User: The target is a bacterial nucleotidyltransferase.

Target sequence: MARGEKLQRSFEDFKASFEKLNEAVSDTFRAQYKEEIIIEIVTKRFEYTYETLWKLLKELLLEEGVETATPLQCFKEAFKIGLVSQESEEIFPLIVKKRNEIVHIYSADKAYEIYLLIRNSFIPAITAVSKNLQKRIHIS

Starting minibinder: MSLEELEKLADEYEKGLEKILKKMFAANPSSGGKVSFSEILASLSPDEAKEFRQQFRDFFELMEKIEEKEQ

Backbone model:
């Protein structure tokens, strides 16, 4: 697959997963299910969005001559080249740490706390990145 | 500093950052619980905003150090 086609597909994968995540936090969607179910759906869709996002960033960075191996490196390097605004960049290490902690959630209280962080803090940060990515990929 | 010590310190920074984010969420219930990072910074005095941003940058450095030791 040509590099430009792979990048466009990765962008479509990210957009699709992020659209699903935004759906799950909407008032209309949340009204349809018990809170426990919403928490599980939002958390799982966040995991998918996280994966598609950092892999997309890895591909964009590679086109800029920057090789990365980890999500944290992808976010750091994306900040350096302006894919993420200065005001949003600082939340992403917390996103990385929380994503790694999801596999250890064994209490309803912790699950709810992570859900609130995703809904209230992480989605706005990813939205800002999504807008910058939309501009960057359409220019090429 | 050992990997365990770095992870413990990162956990402490994480808890501090989460407390600030939760406080801002509780203060803005009419927003539907969505408080952007720039709204958090705008609600703080200049000195508080500077300290808050430094805490996130220190956390970023800790996460990088942890990753280096895990490789």
């Amino acid at each position: 697959m040509a590099r430009g086609e792979k990048l466009q597909r990765s962008f479509e994968d990210f957009k699709a997963s992020f659209e699903k995540l935004n759906e799950a936090v909407s008032d209309t969607f949340r009204a349809q299910y018990k809170e426990e179910i919403i928490i599980e759906i939002v958390t799982k869709r966040f995991e998918y969005t996280y994966e598609t996002l950092w892999k997309l960033l890895k591909e964009l960075l590679l086109e800029e001559g920057v090789e990365t191996a980890t999500p944290l490196q992808c976010f750091k390097e994306a900040f350096k080249i302006g894919l993420v605004s200065q005001e949003s960049e600082e939340i992403f290490p917390l996103i990385v740490k929380k994503r790694n902690e999801i596999v250890h959630i064994y209490s309803a209280d912790k699950a709810y706390e992570i859900y609130l962080l995703i809904r209230n803090s992480f989605i706005p940060a990813i939205t800002a990145v999504s807008k910058n990515l939309q501009k960057r990929i359409h220019i090429s | 500093m050992s990997l365990e010590e770095l992870e413990k310190l990162a956990d402490e920074y994480e808890k501090g950052l989460e407390k600030i984010l939760k406080k801002m969420f509780a203060a803005n219930p009419s927003s539907g619980g969505k408080v952007s990072f720039s709204e958090i910074l705008a609600s703080l005095s200049p000195d508080e905003a500077k300290e808050f941003r430094q805490q996130f940058r220190d956390f970023f450095e800790l996460m990088e150090k942890i990753e280096e030791k895990e490789q």

All structures and binding effects here are computed estimates, untested by experiment.

What happens with K to Q at position 34 and E to I at position 64 of the binder?

Model: Predicted affinity rises, making this candidate the current lead. In the binder's loop, K34 only grazes the target, whereas Q34 hydrogen-bonds to the backbone of target R119 and rests against P124. In helix 3, I64 trades a salt bridge with target K76 for added packing on L72. Either substitution could be responsible.

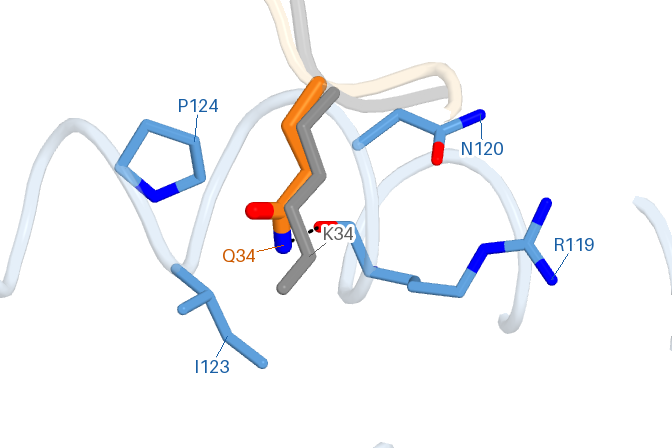
K to Q at position 34, with the old side chain gray, the new one orange, and target R119, N120 and P124 blue. Dashes in these pictures mark polar contacts in a single prediction; the text follows the consensus of the predictions, so the two can differ.

User: What about F to Y at position 25 with I to E at position 64?

Model: Computed binding holds level, and the lead stays. In helix 1, Y25 keeps target N120 but loses S121, while E64 exchanges contact with target L72 for the K76 salt bridge.

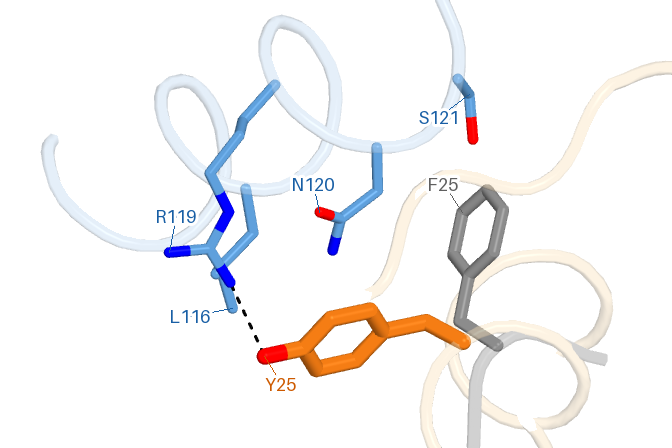
F to Y at position 25, near target N120 and S121.

User: And L to A at position 21 with F to L at position 60?

Model: This candidate ranks far lower. In the lead, L21 meets target I91, and F60 lies against target L72, K76 and P93. The candidate has no reliable modeled placement, so lost packing from the smaller side chains is only an inference.

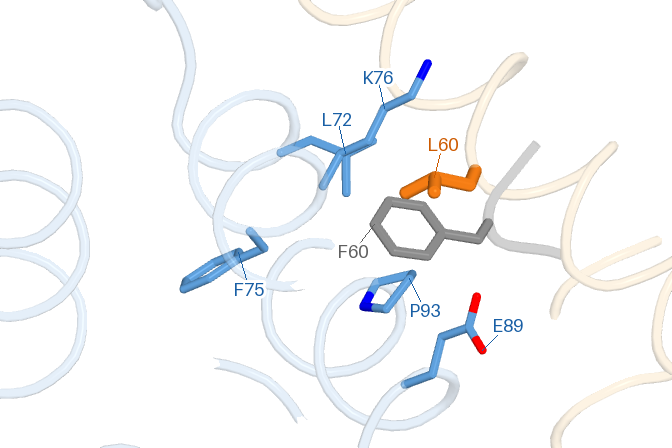
F to L at position 60, near target L72, K76 and P93.

User: How about K to L at position 22 and F to W at position 60?

Model: Computed binding goes up, and both join the current lead. K22 hardly reaches target E113, but L22 packs against E113 and L116. W60 keeps the phenylalanine's partners, adds target F75 and E89, and hydrogen-bonds to the E89 backbone. Its larger ring and NH donor plausibly suit this site, though neither substitution is isolated.

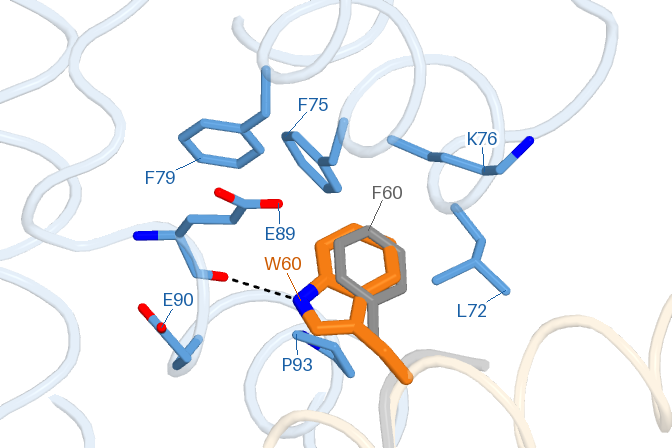
F to W at position 60, near target F75, E89 and P93.

User: What of E to N at position 14 with F to R at position 56?

Model: Predicted affinity falls steeply, and no dependable complex emerges. The lead's E14 forms salt bridges with target K97 and K98, which neutral asparagine cannot replace. F56 covers target E90 and I91, and arginine may suit the nonpolar I91 poorly.

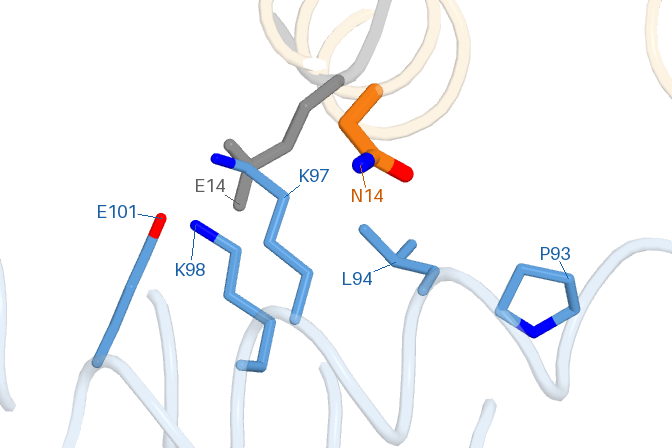
E to N at position 14, near target K97 and K98.

User: And F to L at position 25 with W to R at position 60?

Model: The pair ranks lower. L25 loses target L117 and S121. R60 gains a salt bridge with target E89 but gives up L72, F75, K76 and the backbone hydrogen bond. A charge pair apparently cannot repay the two rings' lost contacts.

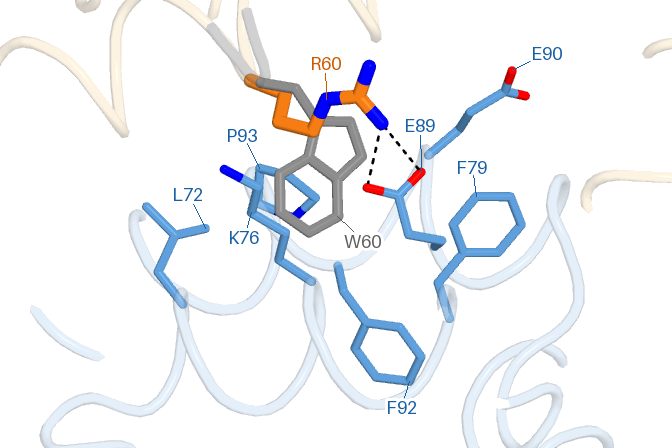
W to R at position 60, near target E89 and P93.

User: What about E to A at position 18, V to L at position 35 and I to E at position 64?

Model: Together they are predicted to be very harmful. A18 loses the salt bridge to target K98 and most contact with L117. L35 keeps its backbone bond to target N120, and E64 pairs with target K76. Binder E14 also loses its bridge to target K97, so weaker charge pairing along helix 1 is a plausible cause.

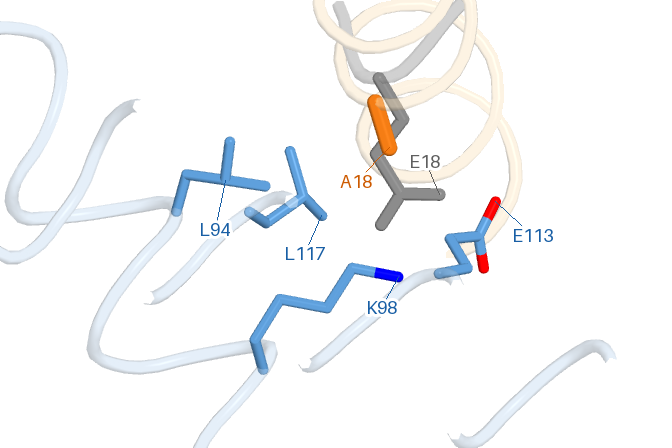
E to A at position 18, near target K98 and L117.

User: How do F to M at position 59 and M to D at position 63 fare?

Model: Computed binding goes down sharply, leaving the binder's placement uncertain. In the lead, F59 sits on target P93, L94 and K97, and M63 on target L72, V96 and K97. Burying aspartate against this largely nonpolar surface is probably costly, as may be losing the ring.

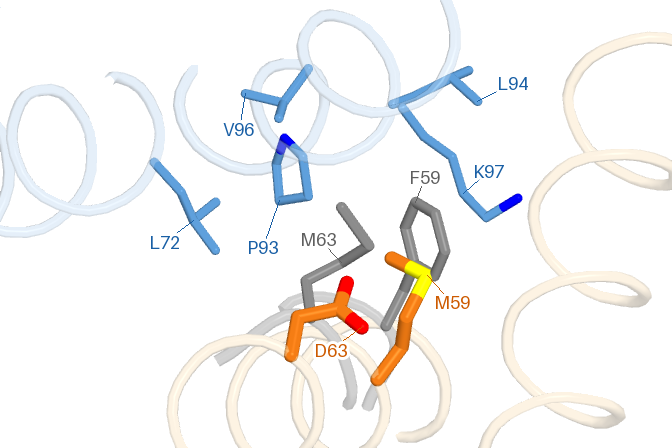
F to M at position 59 and M to D at position 63, overlaid on the lead's pose near target L72, P93 and K97.

User: And E to Q at position 14, F to N at position 25 and M to Y at position 63?

Model: The candidate ranks much lower, with no trustworthy bound structure. It removes the charge facing target K97 and K98, drops the ring on target L116 and L117, and adds bulk where M63 meets target V96. Any of these could contribute.

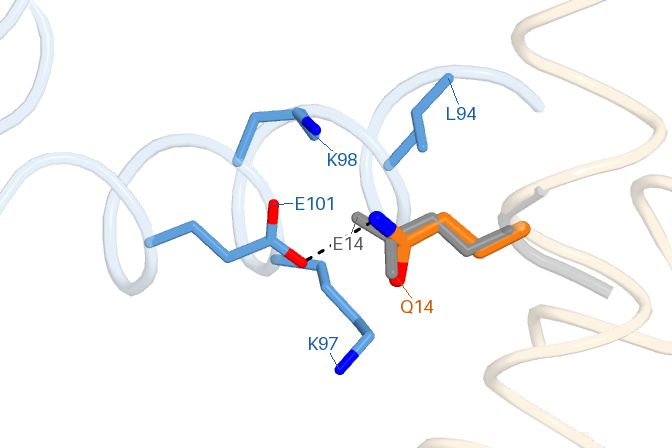
E to Q at position 14, near target K97 and K98.

User: What about F to Y at both position 56 and position 59?

Model: Predicted affinity falls a long way. Y56 loses steady contact with target E90 and I91, while Y59 keeps target P93 but loses L94 and K97. The added hydroxyls may be hard to accommodate on this nonpolar patch.

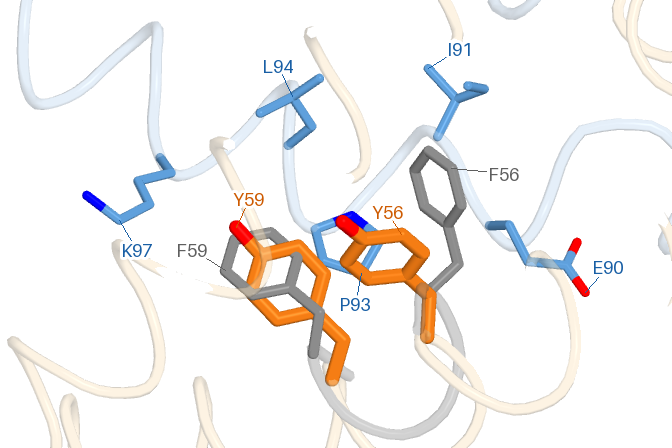
F to Y at positions 56 and 59, near target I91, P93 and L94.

User: What follows from F to Y at position 25, Q to Y at position 34 and E to A at position 67?

Model: They are expected to reduce affinity greatly. Y25 gains a hydrogen bond to target S121, but Y34 loses the one to target R119, and A67 the one to target T70. The backbone bond between binder V35 and target N120 also disappears. These losses may outweigh the gain.

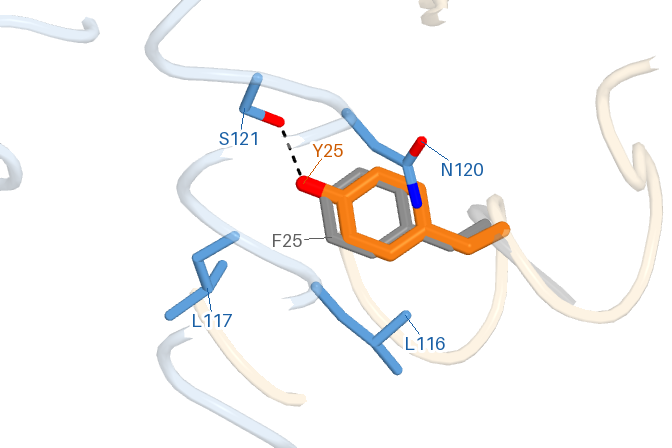
F to Y at position 25, near target L116, L117 and S121.

User: And Q to K at position 34 with V to M at position 35?

Model: These are predicted to be harmless, though the lead stays. K34 gives up the bond to target R119 and contact with P124, suggesting neither is essential. M35 retains the bond to target N120, which uses only backbone atoms.

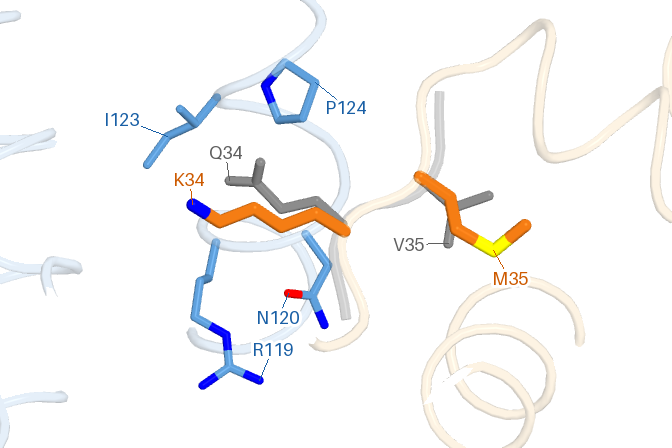
Q to K at position 34 and V to M at position 35, near target R119, N120 and P124.

User: How about A to L at position 10 with Q to R at position 71?

Model: Computed binding goes down. L10 meets target K97 more fully than alanine, and terminal R71 loses a glancing contact with target Q73. Neither explains much, although binder W60 also loses target L72 and its bond to E89.

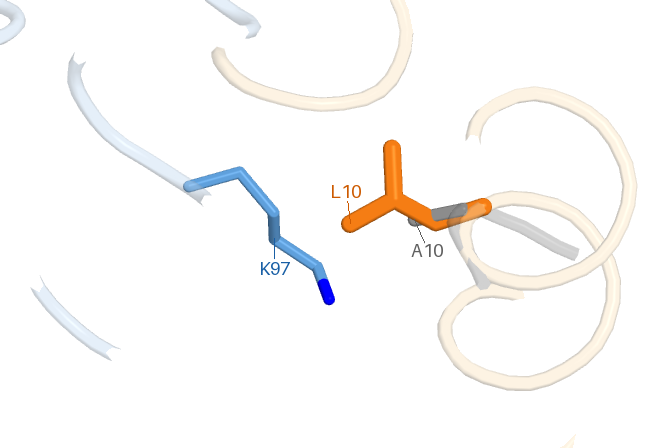
A to L at position 10, near target K97.

User: What of D to L at position 11, F to Y at position 25 and G to P at position 33?

Model: This combination ranks far lower. L11 forfeits the salt bridge with target K97, and Y25 bonds to target S121 but leaves L116 and L117. P33, like the glycine, only brushes the target, yet may distort the loop, since binder V35 loses its bond to target N120.

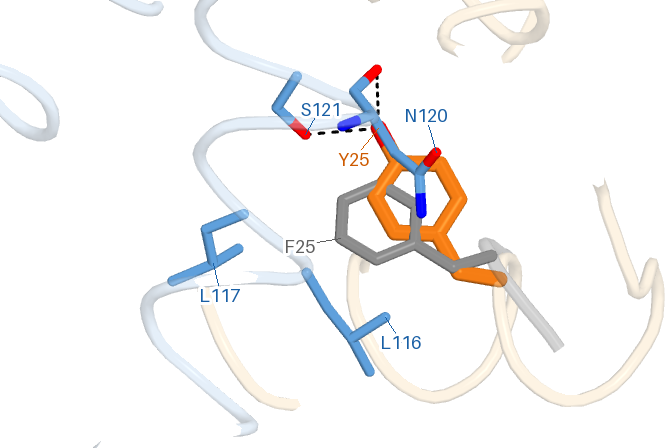
F to Y at position 25, near target N120 and S121.

User: And E to A at position 14 with F to I at position 25?

Model: Predicted affinity falls. A14 still touches target K97 but loses both salt bridges, while I25 keeps target N120 and loses L116, L117 and S121. Both charge pairing and packing may matter.

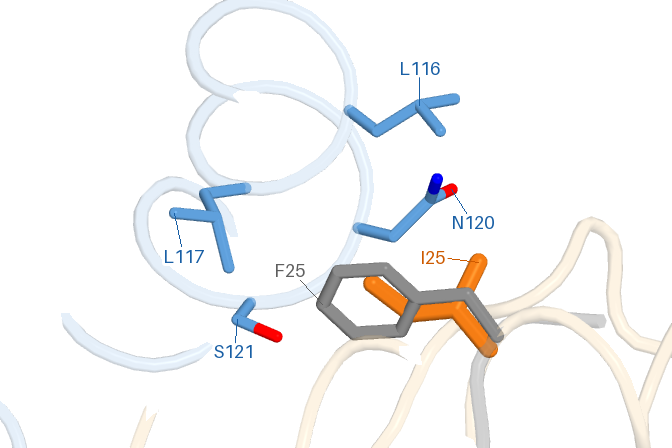
F to I at position 25, near target L116, L117 and N120.

User: What about F to H at position 25 and Q to H at position 34?

Model: The candidate ranks about the same, so the lead stands. H25 packs only against target N120, and H34 loses the bond to target R119. The contacts do not explain this tolerance, but phenylalanine's broader packing appears dispensable.

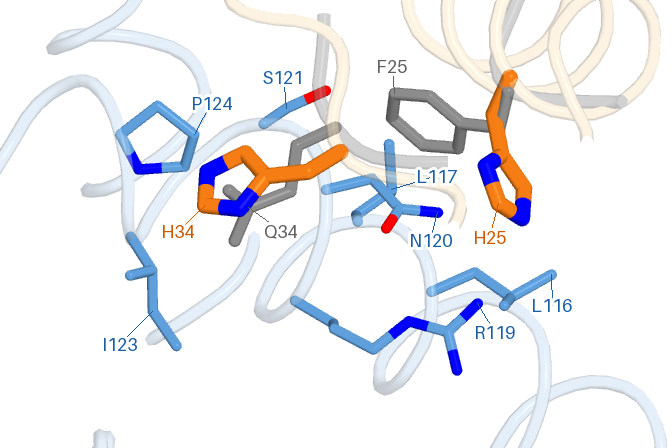
F to H at position 25 and Q to H at position 34, near target R119 and N120.

User: And S to P at position 31, V to L at position 35 and S to P at position 36?

Model: They are expected to enhance affinity, and all enter the current lead. Neither serine contacts the target steadily, nor does P31, but P36 settles against target P124. L35 keeps its backbone bond to target N120 and binder G33 adds another, while Q34 releases target R119. The prolines may stiffen the loop in a useful shape.

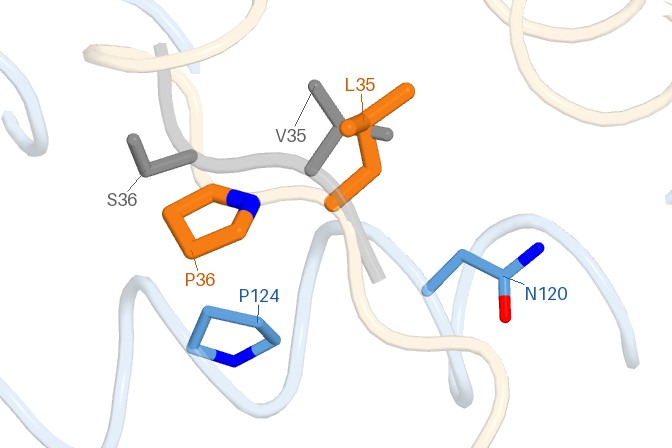
V to L at position 35 and S to P at position 36, near target N120 and P124.

User: Which design ranks highest overall, and what does this target want?

Model: That candidate does, with predicted affinity far above the start. It carries the substituted residues L22, P31, Q34, L35, P36, W60 and I64.

Final sequence: MSLEELEKLADEYEKGLEKILLKMFAANPSPGGQLPFSEILASLSPDEAKEFRQQFRDFWELMIKIEEKEQ

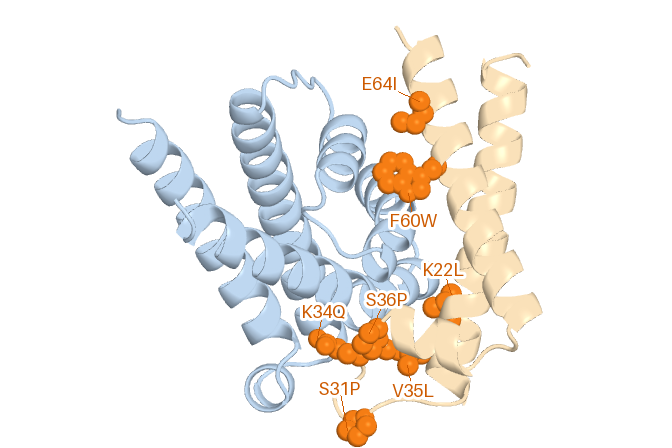
The final complex, with the target pale blue, the binder pale orange and the substituted side chains as orange spheres.

Because substitutions come in groups, individual preferences are inferred. On binder helix 3, the predictions favor large nonpolar side chains: F56 and F59 over target I91, P93 and L94, and W60 and M63 around target L72. On helix 1, they favor acidic residues at positions 11, 14 and 18 facing target K97 and K98, with leucine at 22 and a ring at 25. The loop tolerates several side chains at 34 and 35 and fares best with prolines at 31 and 36 and its backbone bonded to target N120.

The predictions argue against shrinking helix 3's nonpolar anchors, giving them charges or hydroxyls, removing those helix 1 acids, or pulling the loop's backbone away from target N120.